The starting design is a nanobody modelled against a PhnB-like domain-containing protein from Bacillota, with all three CDR loops gathered around one of the target's strands.

Target: MPILIPTFNFSGKCEEALKLYQKAFDAKLLCMLRYSDADKRDYHWELTEEQKKYVYHSELLIGNQRIMLSDNIDVPFMTSYATFLTVIFDTKEEVQKAYDVLKENSTTIYPLDSTTYSSCRVVFIDKFGFRWGLMTEQTER

Starting nanobody: QVQLVESGGGLVQVGGSLRLSCVVSGSRSFVSETGWYRQAPGKRREMVADIDPLGDTKYAGSVKGRFTISRDNAKKTSYLQMNNVKPEDTGVYYCRLDFKEPYWGQGTQVTVSS

Modelled complex:
């Protein structure tokens, strides 16, 4: 049975993102490996001293969902907002807490407000360029 | 099969030093949170020291300043350096690795004698 794992690429900012997401989502850092500790057979270039500190692989657990995060230094990539993640919380207070942590240097798409399908929703692009939706699924008062 | 094997326990004099090691085997290639716990007879197992995947450490108040947790990622080994040991440090010391669920070693006995 396949498992779908969201994966995030950074350009040297992955460790900063790990710390921020741990705070925002009360996420558990499951594992991490720096390029300096990675198997040298897995890459084909000489690492600079700065690159040695970058994150080769990491995983956070948000609720029951693993996500993967790394610094991608071997191929170019670009960001896109067509695909993004939505995090569902039980309470408005949890949505607010996560947004308060992530909102610094963010770009708001839909401000924190209620909708016909959510008592509390916000959609934004965080400081690393990733689009998030944070919301409740509760609609009752 | 993830397995944790502690070593380095034994008899140590009050005020002395001892280094415990925990080797992780069973195809773990990534660094996870690891820790050392101890249990004296008739007492609960208690946290002694912890190191997260980023290298941040935590210590029980009773060992802070005397014990140091570290790891060697290339050797997949965690260490507990125990300095200035006291009689209350006597117990079985367990290595813990925490991924999605905890893994425990068999334990190694440390006995502090006067």

Numbering is sequential along each chain. All structures and outcomes here are computed, and none comes from an experiment.

In CDR1, Val31 and Ser32 hydrogen-bond to the backbone of target Met32 and Leu30, while Phe30 covers target Cys31, Leu33 and His57. In CDR2, Pro53 and Leu54 rest against target Leu29 and Met32, with Leu54 reaching a neighbouring helix. CDR3 contributes Asp98, Phe99 and Lys100 around target Lys28 and Leu30, and framework Asn73 hydrogen-bonds to target Asp37. Each variant is built from and compared with the incumbent, the best design so far.

## Variant 1: Ser29Ala, Pro53Arg

Ser29Ala with Pro53Arg is expected to hurt badly. Ser29 only grazes target Leu33, whereas Pro53 nestles against target Leu29, Cys31 and Met32. The variant has no reliable placement. A long, charged arginine on that nonpolar patch is the likelier cause, though neither substitution is isolated.

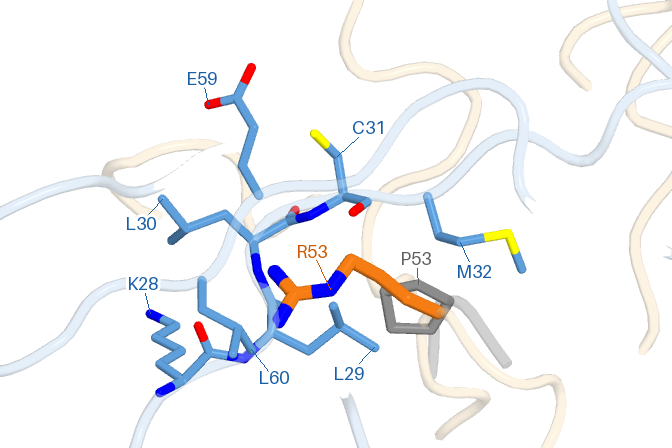
Pro53Arg overlaid on the incumbent's pose near target Leu29, Cys31 and Met32, with the old side chain gray, the new one orange and target residues blue. The close-ups each come from a single predicted structure, whose polar contacts are dashed; the text counts only contacts that most of the models share.

## Variant 2: Pro53Ser, Phe99Val

With Pro53Ser and Phe99Val, the modelled interaction gets much weaker. No dependable pose remains. Both substitutions remove rings from the target strand, Phe99's from Leu30 and Cys31, so lost nonpolar coverage is a plausible explanation.

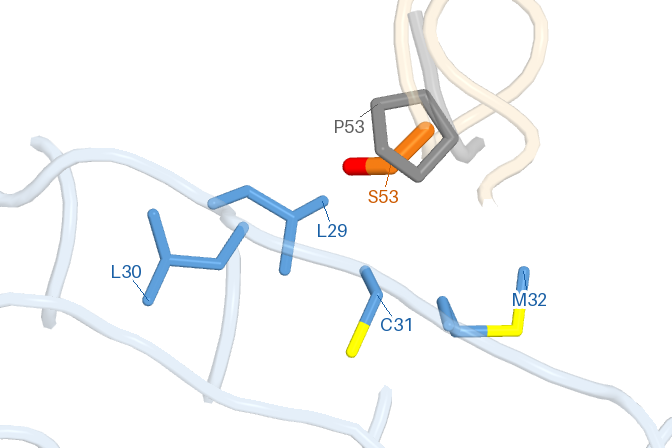
Pro53Ser superimposed on the incumbent's pose beside target Leu29 to Met32.

## Variant 3: Val31Phe, Pro53Asp

Val31Phe plus Pro53Asp is expected to do serious harm. The nanobody's position becomes uncertain. Aspartate brings charge to the proline's nonpolar site, and a bulky phenylalanine might disturb residue 31's backbone bond with target Met32.

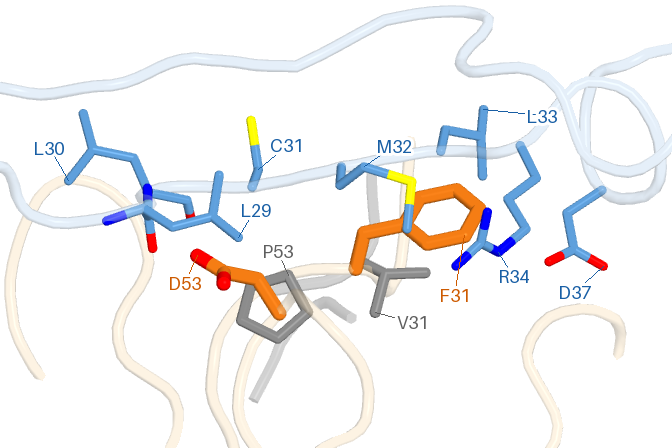
Val31Phe and Pro53Asp placed on the incumbent's pose along target Leu29 to Arg34.

## Variant 4: Phe30Tyr, Leu54Thr

Phe30Tyr and Leu54Thr leave the modelled interaction about unchanged. Tyrosine keeps the phenylalanine's partners. Leu54 touches target Glu15, Lys19, Leu29 and Met32, and the shorter threonine retains only Met32. Binder Lys100 also no longer sits close to the like-charged target Arg66, which might offset that loss. The incumbent stays.

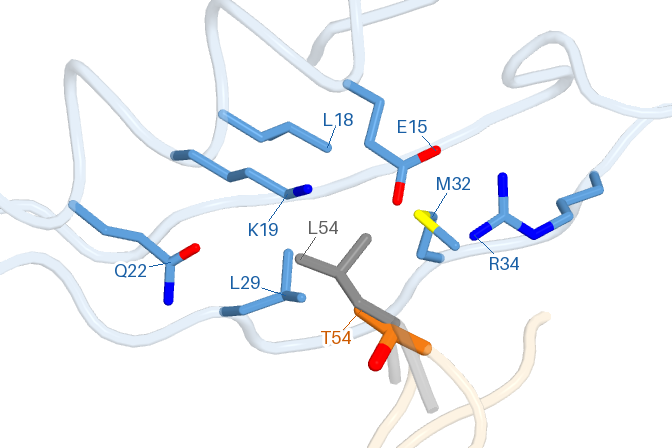
Leu54Thr with target Glu15, Lys19, Leu29 and Met32.

## Variant 5: Pro53Met, Asp98Val

The modelled interaction weakens sharply with Pro53Met and Asp98Val. The pose is unreliable. Valine cannot make Asp98's salt bridge with target Lys28, and methionine, although nonpolar, may be too long for the proline's place.

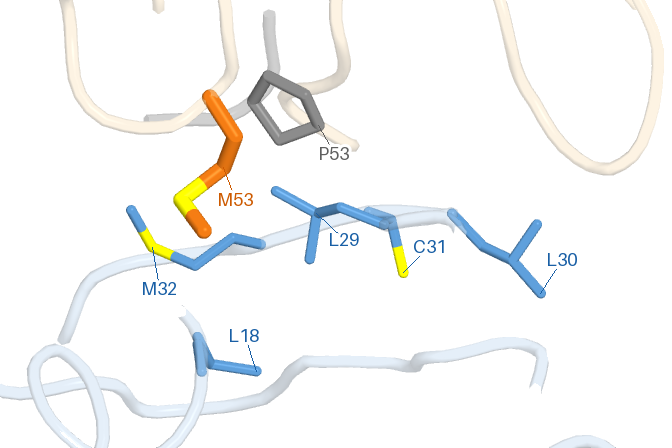
Pro53Met near target Leu18, Leu29 and Met32.

## Variant 6: Pro53Arg, Lys100Tyr

Pairing Pro53Arg with Lys100Tyr is expected to hurt a great deal. Tyrosine removes a positive charge near target Arg66, yet no convincing pose emerges. Arg53 has now fared poorly with two different partners, strengthening the suspicion against it.

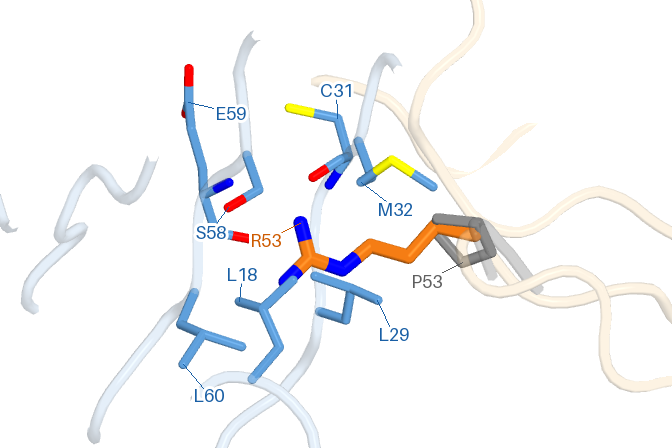
Pro53Arg overlaid on the incumbent's pose among target Leu29, Met32 and Glu59.

## Variant 7: Pro53Leu, Leu54Val

Pro53Leu with Leu54Val makes the modelled interaction far weaker. Both residues stay hydrophobic, but CDR2's fit against target Leu29 and Met32 gives way to an uncertain pose. The similarly sized threonine was tolerated at 54, so suspicion falls on leucine's bulk at 53.

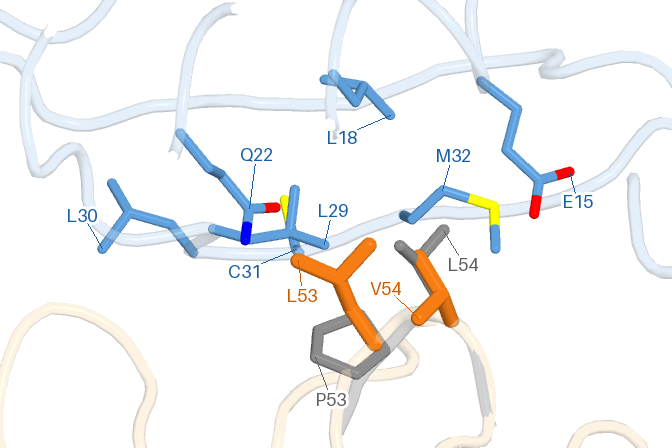
Pro53Leu and Leu54Val set on the incumbent's pose by target Leu18, Leu29 and Met32.

## Variant 8: Phe30Lys

On its own, Phe30Lys is expected to hurt. The ring's contacts with target Cys31, Leu33 and His57 are replaced by no trustworthy arrangement. This largely nonpolar spot probably accommodates a charge poorly.

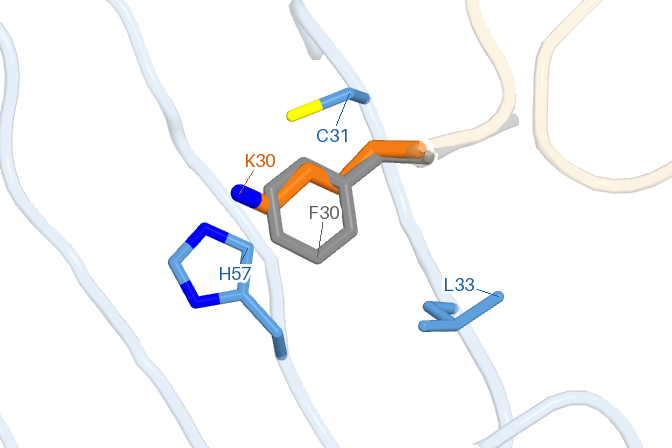
Phe30Lys beside target Cys31, Leu33 and His57.

## Variant 9: Pro53Leu, Phe99Gly

Pro53Leu and Phe99Gly bring a large drop in the modelled interaction. Again the placement is doubtful. Glycine leaves no side chain to cover target Leu30 and Cys31, while leucine may crowd the proline's site.

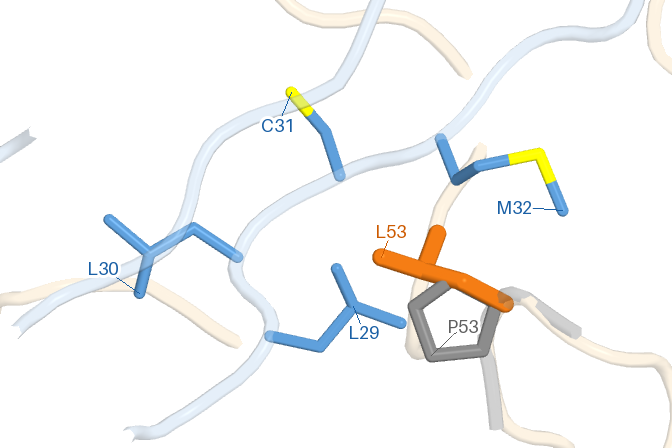
Pro53Leu against target Leu29 to Met32.

## Variant 10: Leu54Phe, Phe99Tyr

Leu54Phe with Phe99Tyr is expected to help. Phe54 keeps the leucine's partners and adds target Leu18, apparently filling more of the space between helix and strand. Tyr99 gives up target Cys31 but retains Leu30 and the backbone hydrogen bond to Lys28. It also gains a hydrogen bond to target Glu59, a natural partner for its hydroxyl. Either substitution could supply the gain, and both enter the new incumbent.

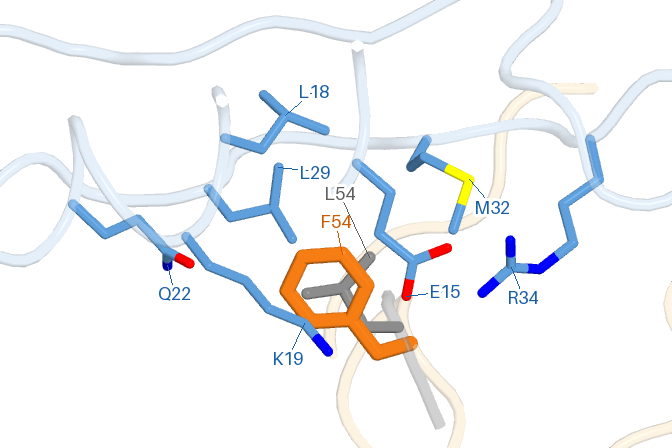
Leu54Phe among target Glu15, Leu18, Lys19, Leu29 and Met32.

## Variant 11: Pro53Thr, Asp98Ser

Under Pro53Thr and Asp98Ser, the modelled interaction gets weaker. Thr53 touches target Leu29, Cys31 and Met32, where the incumbent's proline touches only Leu29. However, Ser98 merely brushes target Lys28 and Leu30, with no salt bridge, and binder Phe54 loses target Leu18. Those losses seem to outweigh the extra contact.

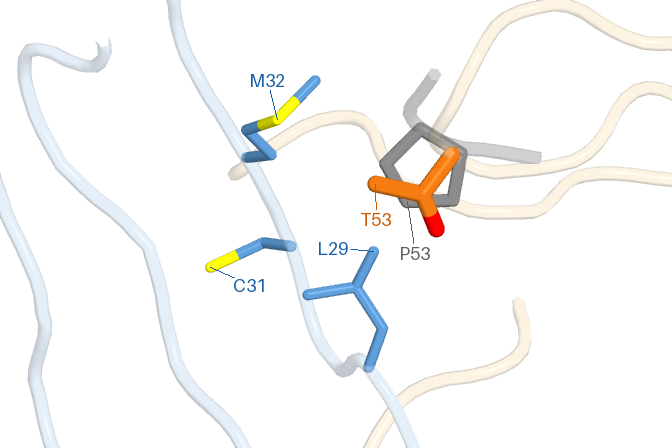
Pro53Thr next to target Leu29, Cys31 and Met32.

## Variant 12: Pro53Ala, Lys100Leu

Pro53Ala with Lys100Leu is expected to make little difference. Alanine preserves the contact with target Leu29, suggesting that a small nonpolar residue can stand in for proline. Leu100 keeps target Leu30, adds Leu61 and lies against Arg66 without the lysine's like charge. That looks favorable, and the contacts do not explain the lack of gain. Neither substitution is kept.

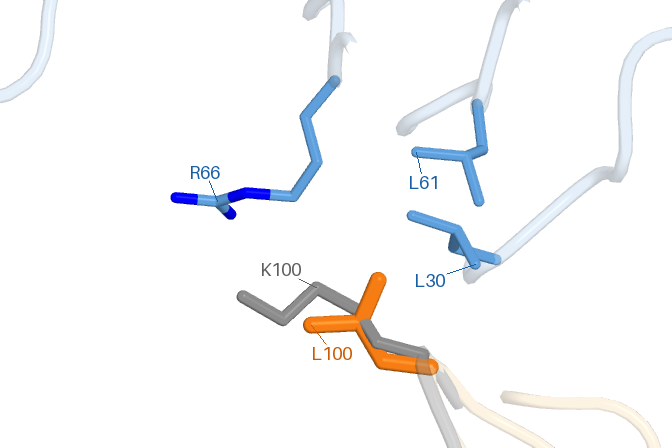
Lys100Leu with target Leu30, Leu61 and Arg66.

## Variant 13: Phe30Val, Lys100Leu

The modelled interaction gets stronger with Phe30Val and Lys100Leu. Leu100 again meets target Leu30 and Leu61 and removes the charge beside Arg66. Val30 keeps only target Cys31, dropping Leu33 and His57, so the ring appears dispensable. Since Lys100Leu gave no net gain alongside Pro53Ala, credit cannot be assigned cleanly. Both substitutions carry forward.

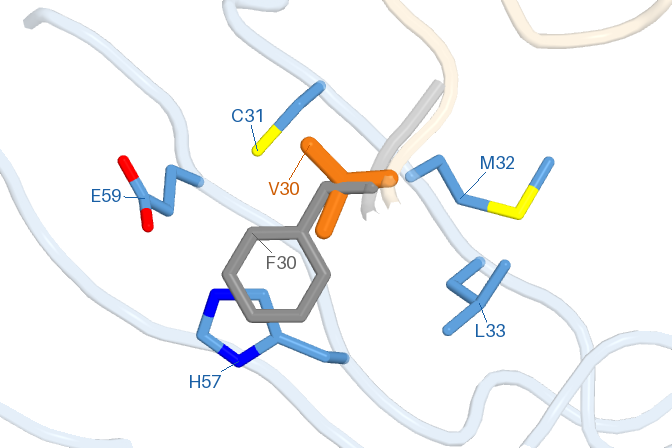
Phe30Val near target Cys31, Leu33 and His57.

## Variant 14: Ser29Asn

Ser29Asn alone is expected to help. Serine skims target Leu33, and the longer asparagine also comes lightly against Asp37 and Asp39. An amide could suit that acidic edge, but such faint contacts do not really account for the gain. This becomes the incumbent.

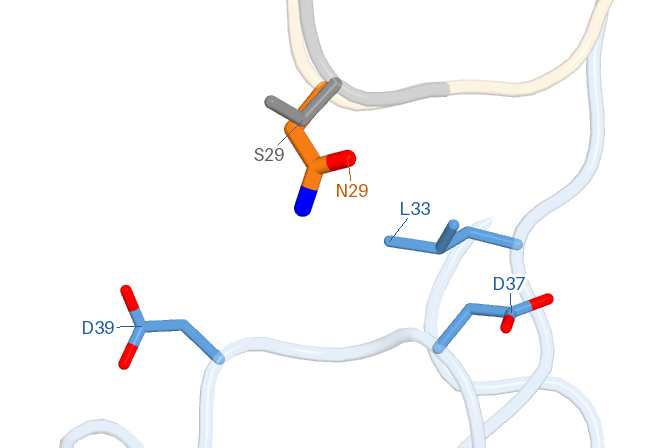
Ser29Asn by target Leu33, Asp37 and Asp39.

## Variant 15: Val31Thr, Tyr99Arg

Val31Thr together with Tyr99Arg leaves the modelled interaction much weaker. Both positions keep their backbone hydrogen bonds. Arg99 forms a salt bridge with target Glu59 and touches Cys31, but loses the tyrosine's contact with Leu30 and its hydrogen bonds, which in the incumbent reach both Glu59 and Arg66. Binder Asn73 and Leu100 also lose packing against target Asp37 and Arg66, respectively. A salt bridge seems a poor trade for the ring and hydroxyl, though Thr31 may contribute.

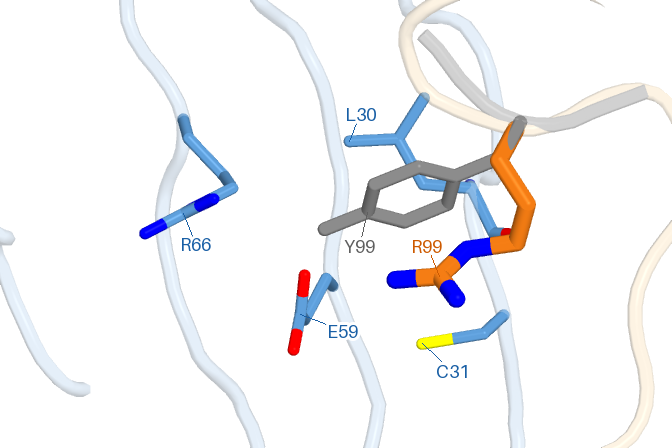
Tyr99Arg among target Leu30, Cys31, Glu59 and Arg66.

## What this target wants

The best design is variant 14, carrying Ser29Asn, Phe30Val, Leu54Phe, Phe99Tyr and Lys100Leu. Its modelled interaction is far stronger than the starting design's, and its interface is confidently predicted.

Final nanobody: QVQLVESGGGLVQVGGSLRLSCVVSGSRNVVSETGWYRQAPGKRREMVADIDPFGDTKYAGSVKGRFTISRDNAKKTSYLQMNNVKPEDTGVYYCRLDYLEPYWGQGTQVTVSS

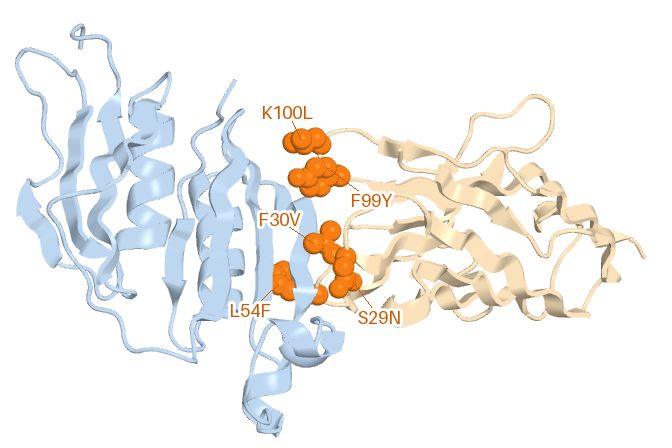
The final complex, with the target pale blue, the binder pale orange and side chains that differ from the start as orange spheres.

The predictions favor a binder that holds the target's Lys28 to Met32 strand through backbone hydrogen bonds, made by binder positions 31, 32 and 99, and surrounds them with well-fitted nonpolar side chains. That means a compact proline, or possibly alanine, at 53, phenylalanine at 54 reaching target Leu18, valine at 30, and leucine at 100 against target Leu30 and Leu61.

The favored polar residues are Tyr99 for target Glu59 and Arg66, Asp98 for target Lys28, and Asn29 near the acidic edge. In the final model, binder Arg28 also forms a salt bridge with target Glu59, and Asn73 bonds to target Asp37, though neither was varied.

The predictions argue against lysine at 30, bulky or charged residues at 53, removing the acid at 98, and losing the aromatic ring at 99. Only the first was tested alone, so the others remain inferences from paired substitutions.